# Reading an antibody interface with a Desulfurococcales DUF1508 protein

The starting design is an antibody Fv, with paired heavy-chain and light-chain variable domains. It sits against a helix and neighbouring strand of its target, a DUF1508 domain-containing protein from Desulfurococcales. All structures and outcomes here are model predictions, untested by experiment.

Target sequence: MSSKIELELIEEYVYAGERRFRFRIKGTNIILNVEAEDVESGLKKAVDMIRKLKIIERLKELKSQ

Starting design: VH: QVQLVQSGAEVKKPGSSVKVSCKASGGTFRDLRISWVRQAPGQGLEWMGWIRVSSGKTNYAQKFQGRVIITADESSNTAYMELNSLKSEDTAVYYCAKIKIEEKRGDSFQIYYWIDIWGQGTMVTVSS VL: DIVLTQTPLSLPVSLGDQASISCRSSQSLDDIGGTNVLHWYLQKPGQSPKLLIYKVSNRASGVPDRFSGSGSGTDFTLKISRVEAEDLGVYFCSQQELASPVTFGAGTKLELK

Here is the predicted structure of the unmutated complex.
Amino acid sequence: MSSKIELELIEEYVYAGERRFRFRIKGTNIILNVEAEDVESGLKKAVDMIRKLKIIERLKELKSQ
Amino acid sequence: QVQLVQSGAEVKKPGSSVKVSCKASGGTFRDLRISWVRQAPGQGLEWMGWIRVSSGKTNYAQKFQGRVIITADESSNTAYMELNSLKSEDTAVYYCAKIKIEEKRGDSFQIYYWIDIWGQGTMVTVSS
Amino acid sequence: DIVLTQTPLSLPVSLGDQASISCRSSQSLDDIGGTNVLHWYLQKPGQSPKLLIYKVSNRASGVPDRFSGSGSGTDFTLKISRVEAEDLGVYFCSQQELASPVTFGAGTKLELK
Repeated sequence: MSSKIELELIEEYVYAGERRFRFRIKGTNIILNVEAEDVESGLKKAVDMIRKLKIIERLKELKSQ
Repeated sequence: QVQLVQSGAEVKKPGSSVKVSCKASGGTFRDLRISWVRQAPGQGLEWMGWIRVSSGKTNYAQKFQGRVIITADESSNTAYMELNSLKSEDTAVYYCAKIKIEEKRGDSFQIYYWIDIWGQGTMVTVSS
Repeated sequence: DIVLTQTPLSLPVSLGDQASISCRSSQSLDDIGGTNVLHWYLQKPGQSPKLLIYKVSNRASGVPDRFSGSGSGTDFTLKISRVEAEDLGVYFCSQQELASPVTFGAGTKLELK
């Protein structure tokens, strides 16, 4: 079984003059909404958020004695 | 088919700067993303940074931040890498290289990158 | 930063031998959003590097089928089923991503015994 996290690009839109992108973590109800100038930059922000969350989860595991 | 042709070899003194050119042909220059990679004699490959020609946006390796400037000139279809404050440790062959981008928009959104075309290399020798 | 560790660093062979080169990454590749995977380059003596294998297992144009790539997660392998003289040189693994530095393994020199 792969541990790969896949993203779906759900929506690309403009809100209050900002371009925004919605990525869903495939197989979950988690949606990452980011502001970016293009979809490539949006994906970078989404991936960074996911990596940061995994780091936070790992830090919580290490703190549990 | 994109081709990358680099400027000729250079001999430099410590403390000076070098600017290597990389002329692209056989494609649409503004669509390119150009990476710079160096190789010291007998050593491996070391990534320096890249530029997206269309926007001028750059990304530099932390080791070279503050010393490297990567630019592109659409009028001449030429990318440049400038390295300042040269030291003897900067003696290397400098390569420009084209980044291939593969984007897939399906059930899963995917973007992958790899270098597909390399320039011939430019030897830069830094000696007293 | 992702560190790529190649083994062996030197691989002496006879022509016709099978060769196998390992690349291990410090963290799992292609684990989030399909943004980094492993690639292989060959630098023949006196030449610039050239693309050999992209996205783990895909041969670049003109690369003979005696070259194969495999692996997942942190462990990747390049195999040459029957080494020929034109296969000699230094092999590098690499990964690239928007958010991470581009990194290379230290190289494996394939050379005659």

Numbering runs sequentially along each chain. Heavy-chain Arg33 and Arg52 form salt bridges with target Glu40, and Arg52 also reaches target Asp38. In CDR-H3, heavy-chain Phe109 pairs its backbone with target Leu7 and rests against target Leu9, Val39 and Leu43. In CDR-L1, light-chain Asp31 and Gly33 make backbone hydrogen bonds with target Ile5, while light-chain Ile32 lies along the helix.

Each mutant is compared with the parent, the best design so far.

## 1. What happens with heavy-chain isoleucine 111 to glycine and light-chain glycine 33 to proline?

The mutant is predicted to bind much more weakly and is discarded. No reliable pose emerges. In the parent, heavy-chain Ile111 only grazes target Leu43, while light-chain Gly33 hydrogen-bonds to target Ile5. Proline lacks an amide hydrogen and could disrupt that backbone pairing, though glycine might also loosen CDR-H3.

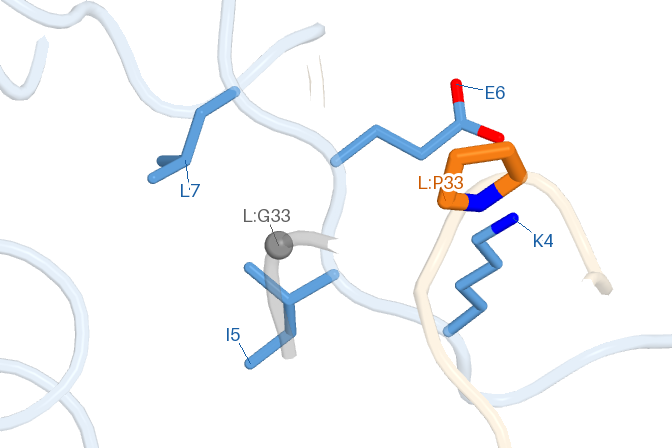
Light-chain glycine 33 to proline, overlaid on the parent's pose, with the old side chain gray, the new one orange and target Lys4 to Leu7 blue. In every panel, a dashed line is a polar contact in that particular model; the text follows the consensus of the predictions, so the two can differ.

## 2. How do heavy-chain serine 108 to leucine and light-chain threonine 35 to isoleucine fare?

Together they are predicted to strengthen binding, and this mutant becomes the parent. Heavy-chain position 108 trades hydrogen bonds with target Glu6 and Lys26 for nonpolar contact with both. Light-chain position 35 already touches target Leu43, and isoleucine adds target Val47. Better coverage of this hydrophobic helix face may outweigh the loss of light-chain Asp31's salt bridge to target Arg51, but neither mutation is tested alone.

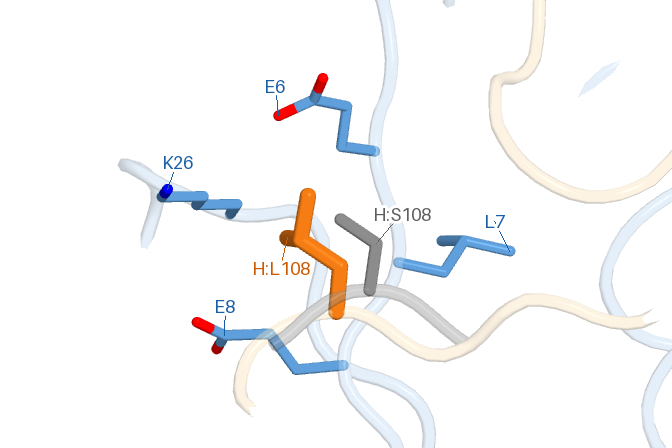
Heavy-chain serine 108 to leucine, with target Glu6, Leu7, Glu8 and Lys26.

## 3. What about heavy-chain arginine 33 to asparagine with light-chain aspartate 31 to leucine?

Predicted binding is far weaker, so the parent stays. The model cannot place this mutant with confidence. Neutral asparagine cannot reproduce the CDR-H1 arginine's salt bridge to target Glu40, a plausible cost. Leucine also removes a charge where light-chain Asp31 pairs with target Ile5 and touches target Ile56.

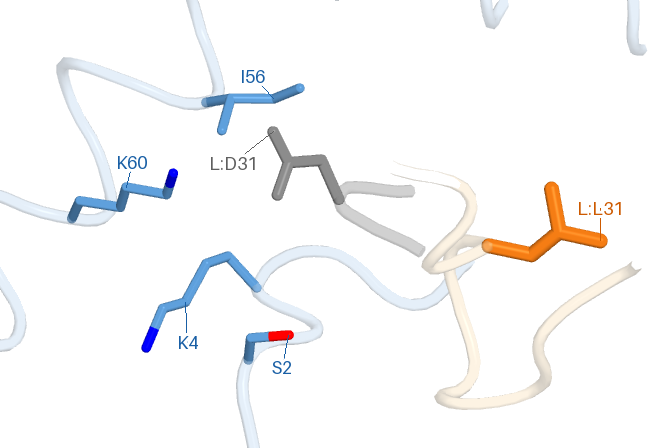
Light-chain aspartate 31 to leucine, overlaid on the parent's pose, with target Lys4, Ile56 and Lys60.

## 4. What follows from heavy-chain arginine 105 to lysine and light-chain isoleucine 32 to leucine?

This pair is predicted to weaken binding sharply and is dropped. In the parent, heavy-chain Arg105 touches target Leu9 and forms a salt bridge with target Glu12. Light-chain Ile32 nestles among target Leu7, Val47, Ile50, Arg51 and Ile56. The mutations preserve charge and hydrophobicity, yet the pose becomes uncertain, suggesting that side-chain shape matters at one or both sites.

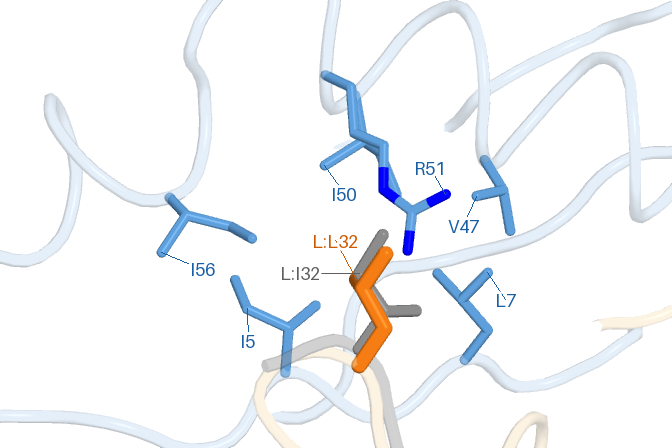
Light-chain isoleucine 32 to leucine, with target Leu7, Val47, Ile50, Arg51 and Ile56.

## 5. How does heavy-chain arginine 105 to lysine combine with light-chain alanine 99 to proline?

The mutant is predicted to bind far more weakly and is set aside. Heavy-chain Lys105 keeps both arginine contacts. In CDR-L3, proline brushes target Glu40, as alanine does, and also target Lys44. Heavy-chain Phe109 even gains target Phe23. These contacts do not explain the decline.

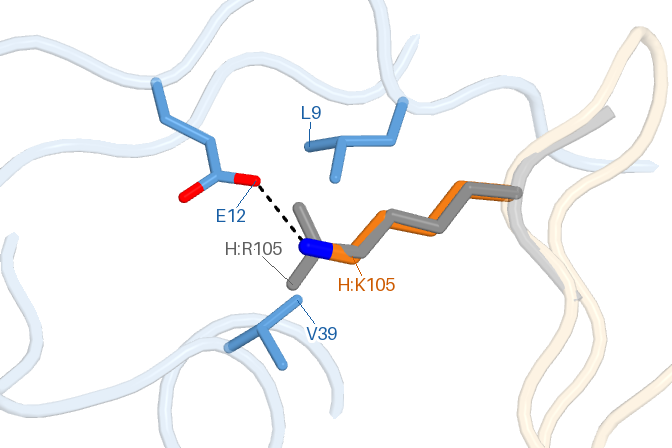
Heavy-chain arginine 105 to lysine, with target Leu9, Glu12 and Val39.

## 6. What do heavy-chain aspartate 107 to tyrosine and isoleucine 111 to valine do?

They are predicted to weaken binding greatly, and neither is kept. The mutant has no dependable pose. The original residues only skim target Glu8 and Leu43, respectively, so lost contacts explain little. An added ring or a shortened side chain might instead alter the shape of CDR-H3.

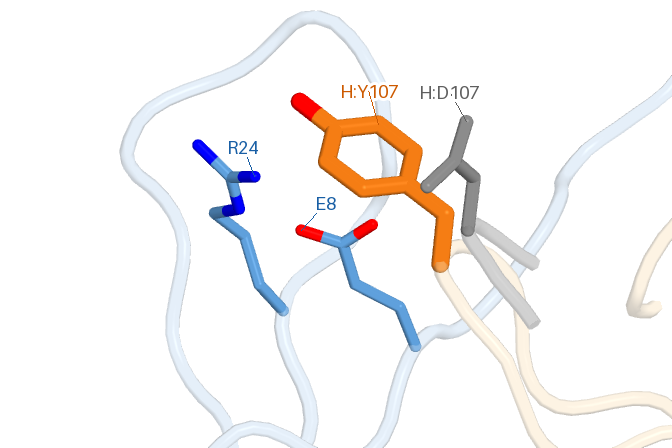
Heavy-chain aspartate 107 to tyrosine, with target Glu8 and Arg24.

## 7. What if heavy-chain arginine 52 to isoleucine accompanies heavy-chain isoleucine 111 to valine?

Much weaker binding is predicted, and the parent stands. The model finds no convincing placement. Isoleucine cannot make the CDR-H2 arginine's salt bridge to target Asp38, which may matter beside such an acidic patch. The valine, shortening a side chain near target Leu43, could also contribute.

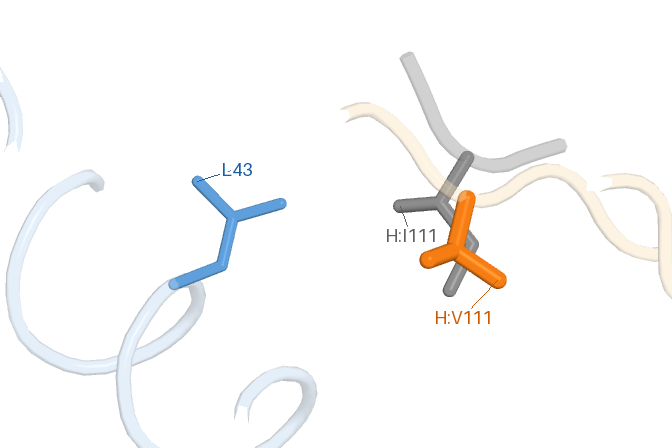
Heavy-chain isoleucine 111 to valine, overlaid on the parent's pose, with target Leu43.

## 8. How do light-chain leucine 98 to alanine and alanine 99 to arginine perform?

The mutant is predicted to bind much more weakly and is not carried forward. Its pose is unresolved. Light-chain Leu98 covers target Leu43 and Lys44 in the parent, and alanine offers far less surface. Arginine could in principle pair with nearby target Glu40, but may be too bulky here.

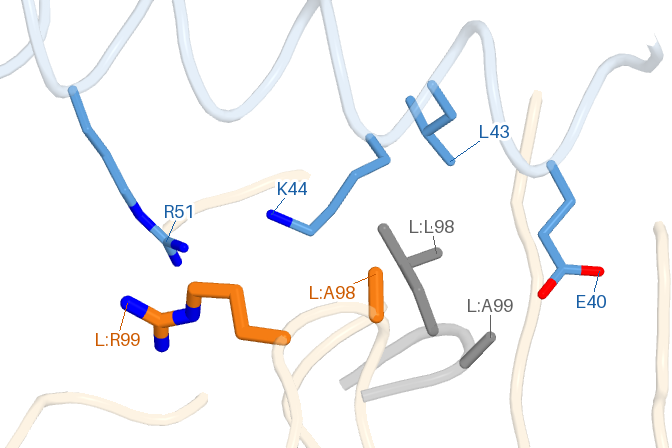
Light-chain leucine 98 to alanine and alanine 99 to arginine, overlaid on the parent's pose, with target Glu40, Leu43, Lys44 and Arg51.

## 9. What comes of light-chain glycine 33 to valine and alanine 99 to glycine?

The mutant is predicted to bind more tightly and replaces the parent. Light-chain Val33 retains the backbone bond to target Ile5 and adds side-chain contact along target Lys4, Ile5 and Glu6. Valine favors extended backbones, which may suit this pairing. Light-chain Gly99 turns a glancing contact with target Glu40 into a backbone hydrogen bond. Either mutation could be responsible.

Elsewhere, heavy-chain Asp107 gains a backbone hydrogen bond to target Lys26 but approaches the like-charged target Glu8. Heavy-chain Leu108 loses target Lys26, and light-chain Asp31 loses target Ile56.

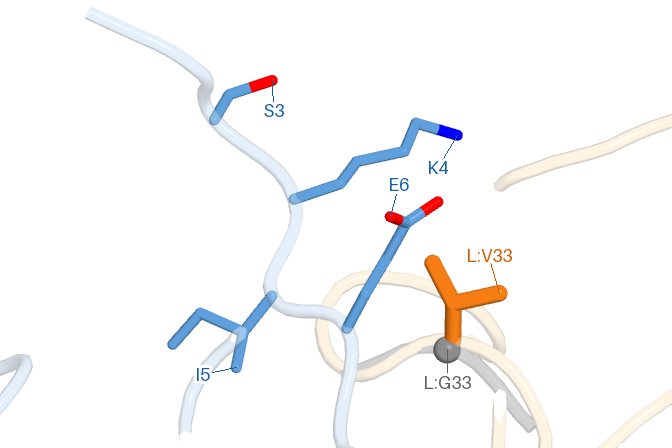
Light-chain glycine 33 to valine, with target Ser3, Lys4, Ile5 and Glu6.

## 10. What is the effect of heavy-chain isoleucine 111 to valine with light-chain valine 33 to glycine?

These mutations are predicted to weaken binding, so the parent remains. Light-chain Gly33 keeps the backbone bond but gives up valine's contacts with target Lys4 to Glu6. Heavy-chain Val111 actually meets target Leu43 more fully than isoleucine does, while heavy-chain Arg52 loses its salt bridge to target Glu40. The result fits a useful role for light-chain Val33 without isolating it.

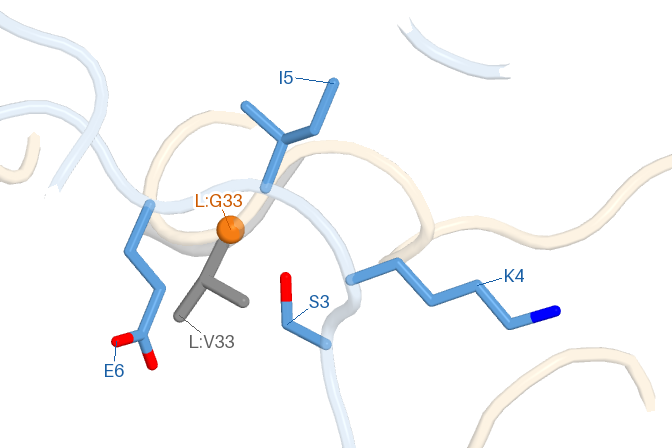
Light-chain valine 33 to glycine, with target Ser3, Lys4, Ile5 and Glu6.

## 11. Where do heavy-chain leucine 108 to serine and tyrosine 113 to glutamate lead?

Tighter binding is predicted, making this mutant the parent. Heavy-chain Ser108 restores a hydrogen bond to target Glu6 in place of leucine's nonpolar contact. Heavy-chain Glu113 gives up tyrosine's hydrogen bond and packing with target Glu40 and puts a like charge beside it, normally a penalty.

However, heavy-chain Ile111 now settles against target Glu40 and Leu43, and heavy-chain Phe109 reaches target Phe23. Removing the tyrosine ring may let CDR-H3 seat more closely, although the serine could share the credit.

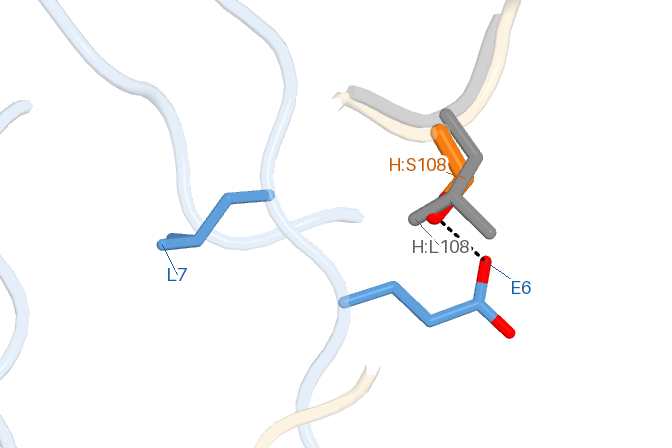
Heavy-chain leucine 108 to serine, with target Glu6 and Leu7.

## 12. How do heavy-chain arginine 105 to isoleucine and light-chain aspartate 30 to tyrosine turn out?

They are predicted to weaken binding severely and are discarded. No trustworthy pose results. Each removes a charge that forms a salt bridge in the parent: heavy-chain Arg105 with target Glu12, and light-chain Asp30 with target Lys4. Losing both may leave the two loops poorly anchored.

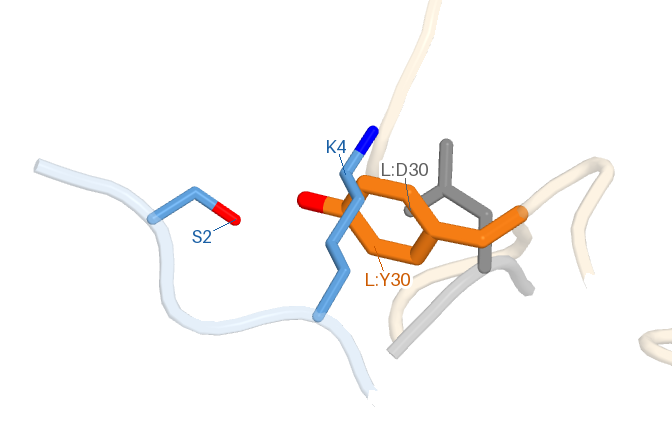
Light-chain aspartate 30 to tyrosine, overlaid on the parent's pose, with target Ser2 and Lys4.

## 13. What about heavy-chain glutamate 113 to aspartate with light-chain leucine 98 to tryptophan?

The mutant is predicted to bind far more weakly, leaving the parent in place. Heavy-chain Asp113 no longer sits by target Glu40 and has no stable target contact. Light-chain Trp98 keeps leucine's contacts and adds target Glu40. But light-chain Glu97 loses its salt bridge to target Lys44, and light-chain Gly99 its hydrogen bond to target Glu40. The large ring may displace its CDR-L3 neighbours.

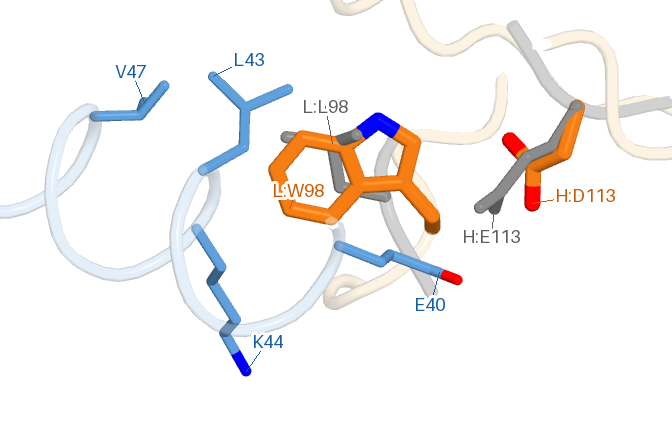
Light-chain leucine 98 to tryptophan and heavy-chain glutamate 113 to aspartate, with target Glu40, Leu43, Lys44 and Val47.

## 14. What happens with heavy-chain isoleucine 111 to asparagine and light-chain valine 33 to methionine?

Predicted binding is much weaker, and the mutant is dropped. The antibody adopts a different pose. Heavy-chain position 111 leaves target Val39, Glu40 and Leu43 and merely grazes target Asn33. Light-chain position 33 abandons its backbone pairing and just brushes target Arg58. A polar group on a largely hydrophobic patch, or methionine's extra length, may disfavor the original fit.

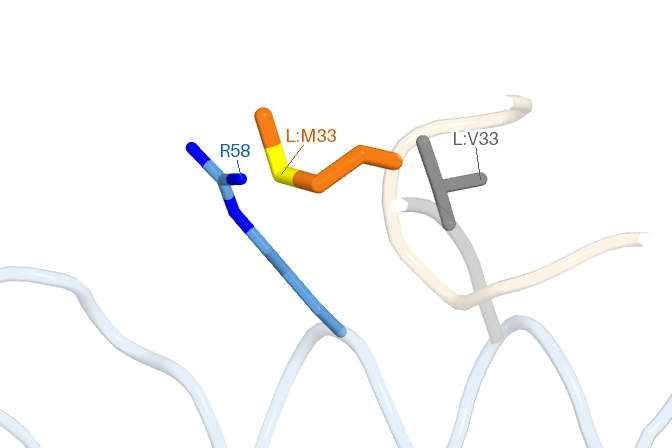
Light-chain valine 33 to methionine, with the parent overlaid on the new pose and target Arg58 drawn.

## 15. How do heavy-chain isoleucine 111 to tyrosine and light-chain isoleucine 32 to aspartate fare?

The pair is predicted to weaken binding greatly and is not kept. The model settles on no clear pose. Tyrosine may crowd heavy-chain Ile111's site against target Val39, Glu40 and Leu43. Aspartate would bring a charge to the nonpolar target Val47 and Ile50, which light-chain Ile32 covers.

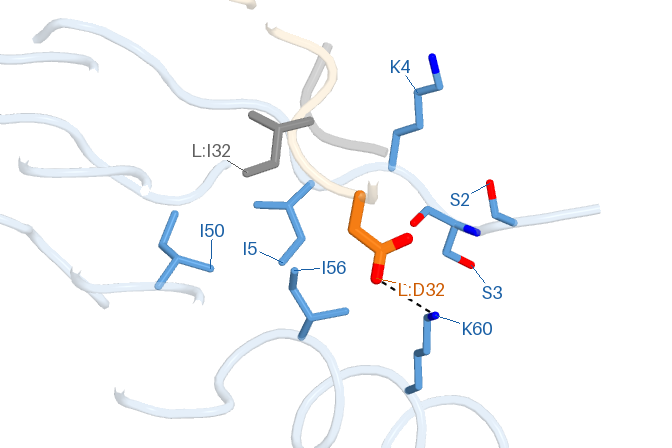
Light-chain isoleucine 32 to aspartate, with target Lys4, Ile5, Ile50 and Ile56.

## The best design and what the target wants

Mutant 11 is the best overall, with a confidently modelled interface, and is predicted to bind much more tightly than the start. It carries heavy-chain tyrosine 113 to glutamate, plus light-chain glycine 33 to valine, threonine 35 to isoleucine and alanine 99 to glycine.

Final design: VH: QVQLVQSGAEVKKPGSSVKVSCKASGGTFRDLRISWVRQAPGQGLEWMGWIRVSSGKTNYAQKFQGRVIITADESSNTAYMELNSLKSEDTAVYYCAKIKIEEKRGDSFQIYEWIDIWGQGTMVTVSS VL: DIVLTQTPLSLPVSLGDQASISCRSSQSLDDIVGINVLHWYLQKPGQSPKLLIYKVSNRASGVPDRFSGSGSGTDFTLKISRVEAEDLGVYFCSQQELGSPVTFGAGTKLELK

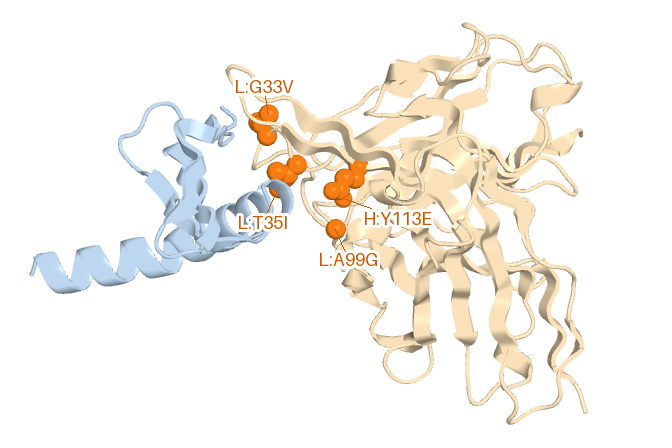
The final complex, with the target pale blue, the antibody pale orange and side chains that differ from the start as orange spheres.

Mutations always come in pairs here, so individual preferences are inferences. The predictions favor hydrophobic cover for target Leu9, Val39, Leu43, Val47 and Ile50, supplied by heavy-chain Phe109 and Ile111 and light-chain Ile32, Ile35 and Leu98. They also favor backbone pairing with target Ile5 and Leu7, a compact branched residue at light-chain 33, and glycine at light-chain 99.

Around this core, they favor complementary charges: heavy-chain Arg33, Arg52 and Arg105 facing target Glu40, Asp38 and Glu12, and light-chain Asp30 and Glu97 facing target Lys4, Lys44 and Arg51. Heavy-chain Glu113 is a tolerated exception.

The changes to avoid, on these predictions, are removing those salt bridges, placing proline at light-chain 33 or 99, and putting polar or bulkier groups in the hydrophobic core. Even conservative swaps at heavy-chain 105 and 111 or light-chain 32 appear only in mutants predicted to bind more weakly.